Nanobody mutations at the interface with a Blautia CysB-like protein

The nanobody covers a surface made mostly of loops, with a few helix and strand residues alongside, on a CysB-like transcriptional regulator from Blautia. The patch mixes charged side chains with proline, leucine and glycine, and the nanobody reaches it through its CDR1 and CDR3 loops.

Target sequence: MISLKKDEYKAVLPVDHPLAEKKLLDYEDLNDQSFLLLEHGGKTEVSELLEKNHAHPNIRFTTWEDYAIMSMVERGLGVGVLPDMILRRIPYQIAIRSFRNPYFREIGLVMKDRTKLTPATRKFIEYLTINERLERL

Starting nanobody sequence: EVKLVESGGGLVQPGGSLRLSCAASGFFVGLFNMGWYRQTPGKQRDLVADITSGGKTNYGDSVKGRFTISRDNTKNTVYLQMNSLKPEDTAVYYCARINGSNRGKVSYWGQGTQVTVSS

Co-folded model of the target and the binder:
Amino acid sequence: MISLKKDEYKAVLPVDHPLAEKKLLDYEDLNDQSFLLLEHGGKTEVSELLEKNHAHPNIRFTTWEDYAIMSMVERGLGVGVLPDMILRRIPYQIAIRSFRNPYFREIGLVMKDRTKLTPATRKFIEYLTINERLERL
Amino acid sequence: EVKLVESGGGLVQPGGSLRLSCAASGFFVGLFNMGWYRQTPGKQRDLVADITSGGKTNYGDSVKGRFTISRDNTKNTVYLQMNSLKPEDTAVYYCARINGSNRGKVSYWGQGTQVTVSS
């Protein structure tokens, strides 16, 4: 995998949830909350986040569809954790909060054999890699 | 389609007791701060009691020691046990979902149930 960018996990809450009063959340704030768990084809990145940060929510529902979680949060059926990239320009009225100690995933390209890259794909990777270096300067 | 449906109101003699119920649908009551308010004609709705999502309770001064708010998350229902009722407790009682991010503003109201304390 070629790592291109980090993506922060954020809490998603009903707009009138008590935790929405806080600007930053701690992972303990999730304890005993009715929770909507995101899974991706058996992967449990949010489950790993919960375990590593010692959060113990009450998991009420599990889905692989992130927009289903957003819709359920909007309705007041639970809270959730979603990557920041999928929370941009959403049509749902939900509160989005950062954790005080942020948790990240890496966004990258997965390929079996780098020697089989097309010229267009090679150039695309070069553009992404160059832009990442420039942003760091 | 958030709904709050109150029941258990009625006519009772001074010193009597009533138990109000608020059945919620369309959301989980355990996620929110919930409360009971009351209103007499010509006055604003006053907070009677609230219960936080964490289970902490708070009461208005005039009902402290006489009223008990509780919640049953398995029934998605909030209760108000009213003991030692007085004529001044006569009002329409409303169940409310309280906005936790807007300092006690109410997000949703129930329809109300009449409580009348009279000889």
């Amino acid at each position: 995998m070629i790592s291109l960018k980090k993506d922060e996990y954020k809490a998603v809450l009903p707009v009138d949830h008590p935790l929405a009063e806080k600007k930053l959340l701690d992972y303990e704030d999730l304890n005993d909350q009715s929770f909507l768990l995101l899974e991706h084809g058996g992967k449990t990145e949010v489950s790993e986040l919960l375990e590593k940060n010692h959060a113990h929510p009450n998991i009420r529902f599990t889905t692989w569809e992130d927009y289903a979680i957003m819709s359920m949060v909007e309705r007041g059926l639970g809270v959730g954790v979603l990557p920041d990239m999928i929370l941009r320009r959403i049509p749902y009225q939900i509160a989005i909060r950062s954790f005080r100690n942020p948790y990240f995933r890496e966004i990258g390209l997965v390929m079996k054999d780098r020697t089989k890259l097309t010229p267009a794909t090679r150039k695309f990777i070069e553009y992404l890699t160059i832009n990442e270096r420039l942003e760091r300067l | 389609e958030v709904k709050l449906v109150e029941s258990g109101g009625g006519l009772v003699q001074p010193g009597g007791s009533l138990r109000l119920s608020c059945a919620a649908s369309g959301f989980f009551v355990g996620l929110f701060n919930m409360g009971w308010y009351r209103q007499t004609p010509g006055k604003q709705r006053d907070l009677v009691a609230d219960i936080t999502s964490g289970g902490k309770t708070n009461y208005g001064d005039s009902v402290k020691g006489r009223f008990t708010i509780s919640r049953d998350n398995t029934k998605n229902t909030v209760y108000l046990q009213m003991n030692s009722l007085k004529p001044e407790d006569t009002a329409v009682y409303y169940c409310a979902r309280i906005n936790g991010s807007n300092r006690g503003k109410v997000s949703y109201w129930g329809q109300g149930t009449q409580v009348t304390v009279s000889s």

All structures and outcomes here reflect a computer prediction of the interface, and none comes from an experiment. Residues are numbered sequentially along each chain, without an antibody numbering scheme.

In the starting design, Phe27, Phe28, Leu31 and Phe32 of CDR1 lie across the target's Pro14 to His17 and Gly76 to Gly78 loops, while the binder's Asn33 rests on target Pro18. Arg97, Asn99, Gly100 and Ser107 of CDR3 gather around target Asp16, with which Arg97 forms a salt bridge. Each candidate is made from, and compared with, the best design so far, called the reference. All mutations are in the binder.

Candidate 1. L31D replaces a CDR1 leucine that lies against target His17, Ser34, Leu77 and Gly78 and hydrogen bonds to His17 through its backbone. The candidate ranks far lower, and the starting design remains the reference. The nanobody can no longer be placed reliably on the target. A likely reason is that aspartate brings a charge into a partly enclosed spot, where it would have to shed water with little in return.

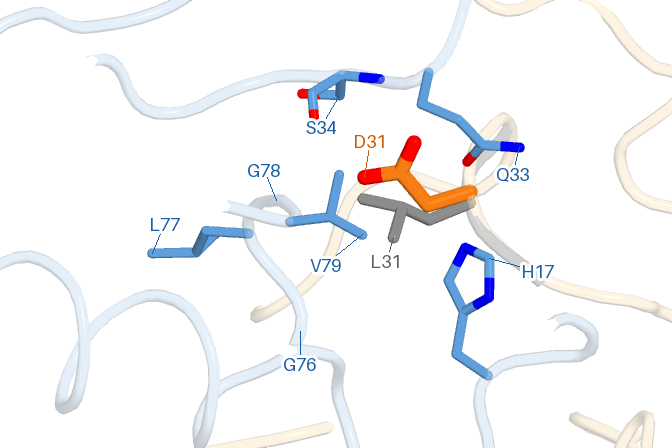
L31D laid onto the earlier design's pose near target His17, Ser34, Leu77 and Gly78, with the old side chain in gray, the new one in orange and target residues in blue. Dashes in these pictures mark polar contacts in a single prediction; the text goes by what most predictions agree on, which may be fewer bonds.

Candidate 2. N99R puts arginine in place of a CDR3 asparagine that rests against target Asp16. The modelled interaction gets stronger, so this becomes the reference. Arg99 still leans on Asp16, and although no salt bridge appears, its positive charge may suit this acidic part of the target. Nearby, the binder's Ser101 gains backbone and side-chain hydrogen bonds to target Glu21, which may also contribute, while its Leu31 loses contact with target Ser34.

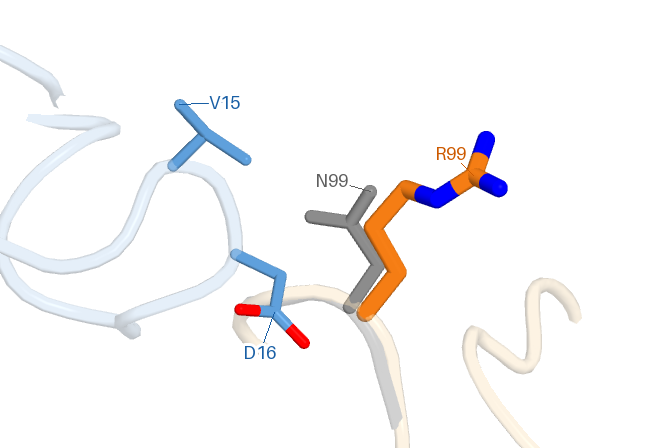
N99R beside target Val15 and Asp16.

Candidate 3. G26N and L31I come together in CDR1. Gly26 only grazes target Arg75 and Leu77, whereas Leu31 now sits against target Pro14, His17, Gly76 and Gly78. The pair is predicted to be harmless but brings no gain, and it is not kept. Asn26 brushes Arg75, and Ile31 retains the backbone hydrogen bond to His17 while trading Pro14 for target Ser34. The binder's Phe32 slips off His17, and its Arg99 off target Asp16. Isoleucine probably passes where aspartate did not because it preserves the hydrophobic character of the position.

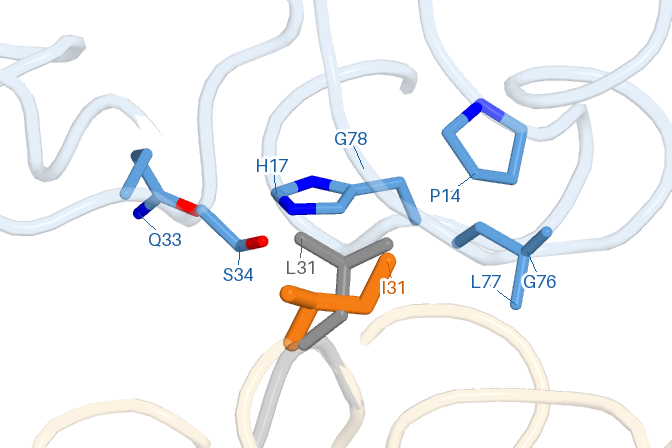
L31I among target Pro14, His17, Ser34, Gly76 and Gly78.

Candidate 4. F27D swaps the CDR1 phenylalanine lying on target Gly76 for aspartate. This is predicted to be very harmful, and the reference stands. No dependable arrangement of the complex emerges. Glycine leaves its backbone open for a flat ring to cover, and a small, charged side chain is presumably a poor substitute for that ring.

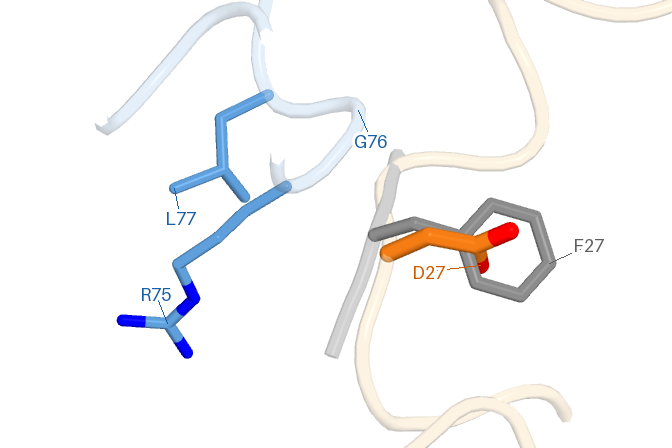
F27D next to target Arg75, Gly76 and Leu77.

Candidate 5. S101R changes the CDR3 serine whose backbone and hydroxyl both hydrogen bond to target Glu21. The candidate ranks lower and is set aside. Arg101 lies along target Pro18 and Glu21 and keeps the backbone bond, and the binder's Ser107 adds packing against target Asp16. However, the side-chain bond to Glu21 is gone and no salt bridge replaces it. A well-placed hydrogen bond seems to be worth more here than an opposite charge that is merely close.

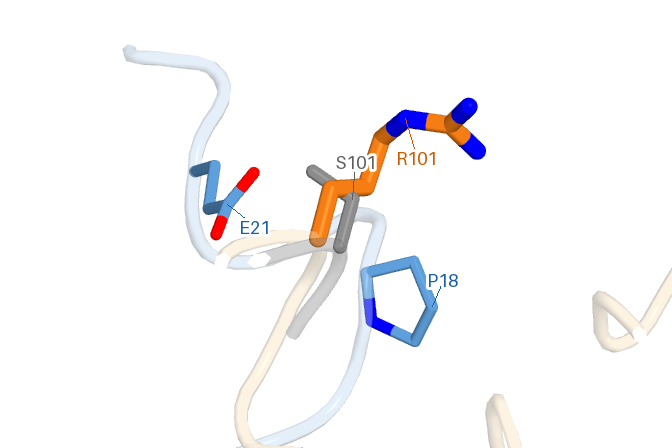
S101R with target Pro18 and Glu21.

Candidate 6. S101N puts asparagine in place of the same serine, the hydrogen-bonding partner of target Glu21. The modelled interaction is essentially unchanged, so serine stays. Asn101 bonds to Glu21 through both backbone and side chain, adds a hydrogen bond to the backbone of target Pro18, and rests against both residues. Set beside the arginine result, this suggests that the position suits a compact polar side chain able to bond to Glu21. The extra contacts bring no evident benefit.

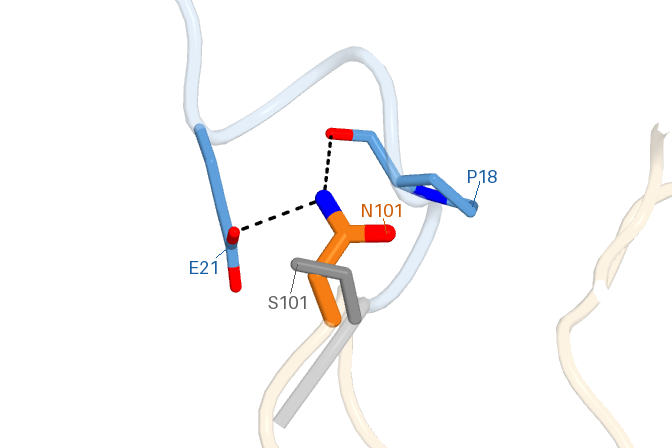
S101N with target Pro18 and Glu21.

Candidate 7. F32S exchanges the CDR1 phenylalanine that contacts target Pro14, Asp16, His17 and Gly76 for serine. The candidate ranks far below the reference and is dropped. The prediction finds no settled position for it on the target. The ring of Phe32 spans both target loops, and serine is probably too small and polar to fill that space.

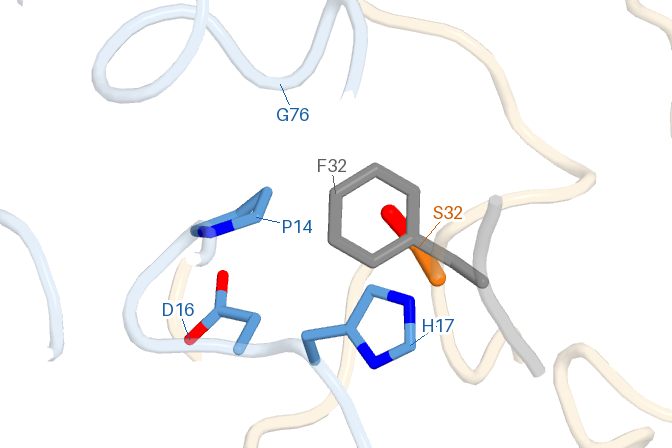
F32S among target Pro14, Asp16, His17 and Gly76.

Candidate 8. G26N, F32L and S107I are combined. Gly26 skims target Arg75 and Leu77, Phe32 lies against target Pro14, Asp16, His17 and Gly76, and Ser107 in CDR3 hydrogen bonds to Asp16. Together the mutations are predicted to be strongly harmful, and none is carried forward. The placement is too uncertain for new contacts to be read. Leucine lacks the broad face of phenylalanine, and isoleucine has no hydroxyl to offer Asp16, so either could be responsible. G26N is a less likely cause, having been tolerated in candidate 3.

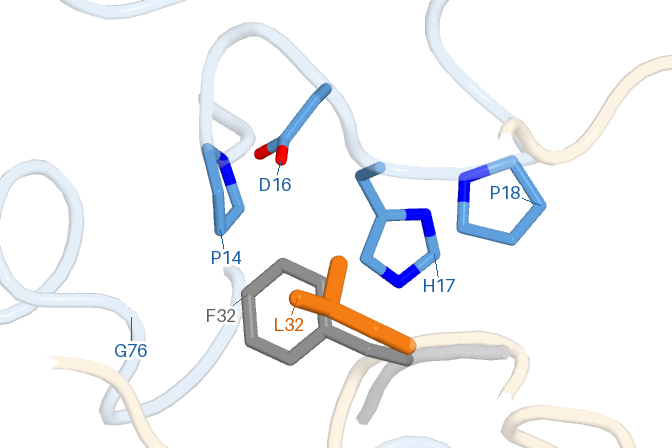
F32L with target Pro14, Asp16, His17, Pro18 and Gly76.

Candidate 9. G30D in CDR1 accompanies I98Q and R99K in CDR3. Gly30 has no consistent contact with the target, Ile98 only just reaches target Asp16, and Arg99 rests against that aspartate. The ranking falls sharply, leaving the reference as it is. No trustworthy binding geometry is found, so contacts cannot identify the cause. Since Gly30 and Ile98 hardly meet the target, a change in loop shape is one possibility, but the switch to lysine cannot be excluded.

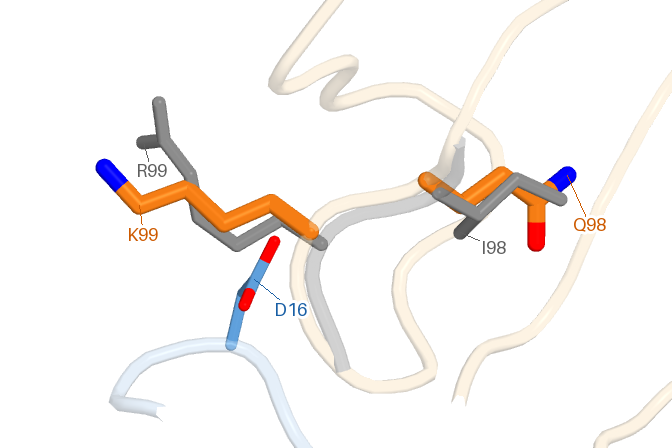
R99K and I98Q near target Asp16.

Candidate 10. F32Y adds a hydroxyl to the ring that sits among target Pro14, Asp16, His17 and Gly76, and G100K replaces the CDR3 glycine whose backbone hydrogen bonds to the backbone of Asp16. This candidate ranks much lower and is discarded. Its position on the target is unresolved. The hydroxyl may crowd a snug site, or lysine may disfavor a backbone shape that glycine adopts easily, and the two effects cannot be separated.

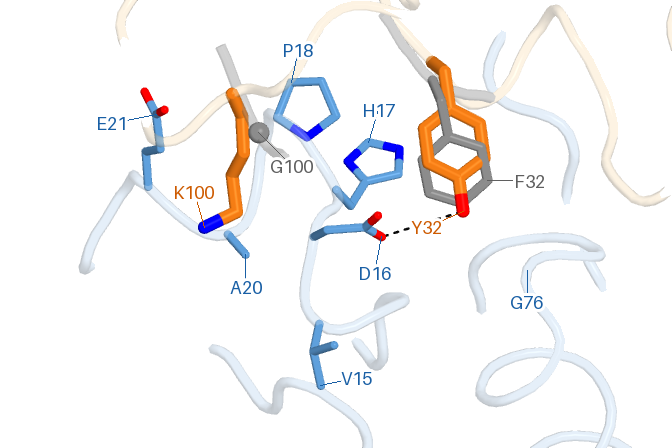
F32Y and G100K with target Asp16, His17, Pro18, Glu21 and Gly76.

Candidate 11. F28V and L31M alter two hydrophobic CDR1 residues. In the reference, Phe28 contacts target Ser34 and Arg60 and shares a backbone hydrogen bond with target Gly76. Leu31 touches target Pro14, His17, Gly76 and Gly78, with its backbone bonded to His17. The pair is predicted to be helpful, and both mutations join N99R in the new reference. Val28 keeps the phenylalanine's contacts and adds target Leu77. Met31 keeps the leucine's packing and also reaches Ser34, though the bond to His17 is lost. In CDR3, Arg97 gains a hydrogen bond to the backbone of target Arg75, and Ser107 settles against target Asp16. A smaller residue at 28 and a more flexible one at 31 may let the loops seat better, but neither can be credited alone.

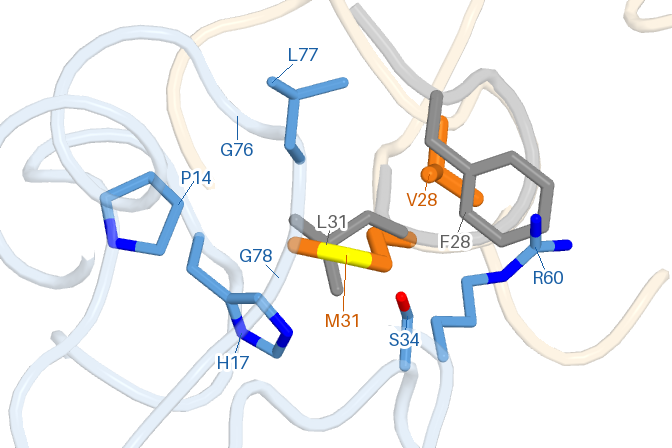
L31M and F28V against target Pro14, His17, Ser34, Arg60 and Gly76 to Gly78.

Candidate 12. S107G replaces the CDR3 serine that both touches and hydrogen bonds to target Asp16. The modelled interaction gets much weaker, and the serine is retained. Gly107 makes no lasting contact with the target. The missing hydroxyl bond is the simplest explanation and would also fit candidate 8, which had isoleucine here, although glycine may loosen the loop as well.

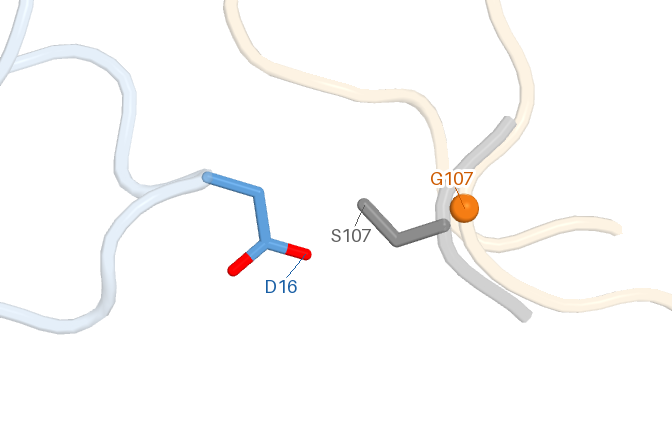
S107G beside target Asp16.

Candidate 13. G30Y in CDR1, G54K in CDR2 and R103P in CDR3 all change residues with no regular contact with the target. The candidate ranks higher and becomes the reference, carrying all three mutations. Tyr30 now lies against target Ser34, while Lys54 and Pro103 still have no stable partner on the target. The tyrosine may widen the surface covered by CDR1, and proline may stiffen CDR3. The contacts suggest no role for the lysine, and the gain cannot be assigned to any one mutation.

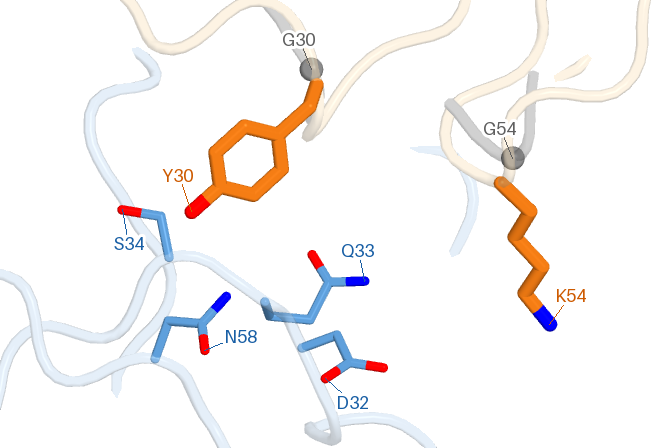
G30Y and G54K with target Asp32, Gln33, Ser34 and Asn58.

Candidate 14. F27L and N33E are paired in CDR1, where Phe27 covers target Gly76 and Asn33 by now only brushes target Pro18. The combination is predicted to be very harmful and is not adopted. Leu27 makes just glancing contact with target Arg75, Gly76 and Leu77, and Glu33 finds no steady partner. Loss of the flat ring on Gly76 would account for both this result and candidate 4, though a new negative charge near an acidic stretch of the target could add to the cost.

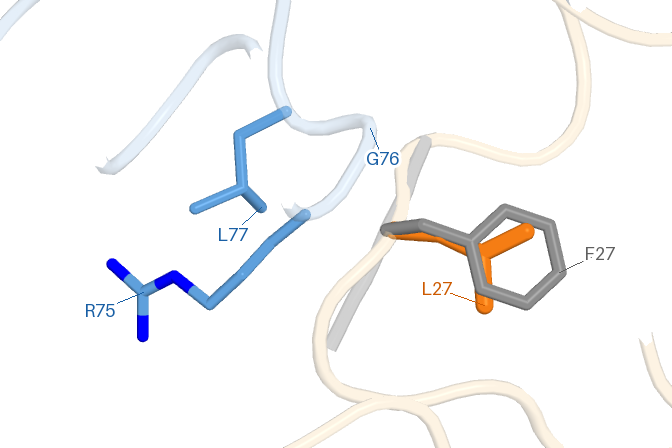
F27L next to target Arg75, Gly76 and Leu77.

Candidate 15. G26Y and G100R replace two glycines. Gly26 lightly touches target Arg75 and Leu77, and Gly100 is hydrogen bonded, backbone to backbone, with target Asp16. The modelled interaction becomes far weaker, so the reference is unchanged. Tyr26 remains as peripheral as the glycine was. Arg100 lies against target Pro18 and Glu21 but loses the bond to Asp16. Elsewhere in the binder, Tyr30 leaves target Ser34, Ser101 loses its side-chain bond to Glu21, and Ser107 no longer presses on Asp16. A long side chain at 100 plausibly displaces CDR3, which would fit candidate 10 too, but the position is never mutated alone.

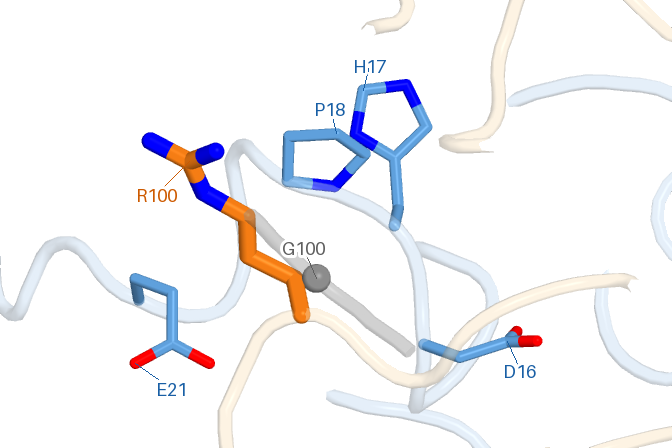
G100R with target Asp16, His17, Pro18 and Glu21.

The best design overall is candidate 13, which carries F28V, G30Y, L31M, G54K, N99R and R103P. It ranks far higher than the starting nanobody, and its interface is predicted with confidence.

Final nanobody sequence: EVKLVESGGGLVQPGGSLRLSCAASGFVVYMFNMGWYRQTPGKQRDLVADITSKGKTNYGDSVKGRFTISRDNTKNTVYLQMNSLKPEDTAVYYCARIRGSNPGKVSYWGQGTQVTVSS

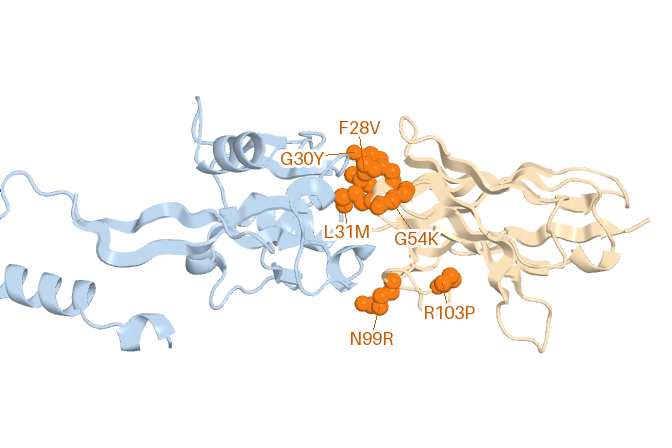
The whole final complex, with the target in pale blue, the binder in pale orange and the side chains that differ from the start as orange spheres.

Against this target, the predictions favor a hydrophobic CDR1 working with a polar CDR3. In CDR1 they prefer phenylalanine at 27, over target Gly76, and at 32, spanning the two target loops. Position 31 suits a nonpolar side chain such as methionine, leucine or isoleucine. Position 28 supplies a backbone hydrogen bond to Gly76 and does well as valine alongside Met31, and there is room for tyrosine at 30 beside target Ser34.

In CDR3, the favored designs surround target Asp16 with a salt bridge from Arg97, a backbone bond from Gly100 and a hydroxyl bond from Ser107, though Arg97 itself is never varied. Arginine is preferred to asparagine at 99, and serine or asparagine at 101 can hydrogen bond to target Glu21.

The predictions argue against aspartate at binder positions 27 and 31, serine at 32, arginine at 101 and glycine at 107. With less certainty, because the mutations came in combinations, they also discourage leucine at 27, leucine or tyrosine at 32, isoleucine at 107 and long, charged side chains in place of Gly100.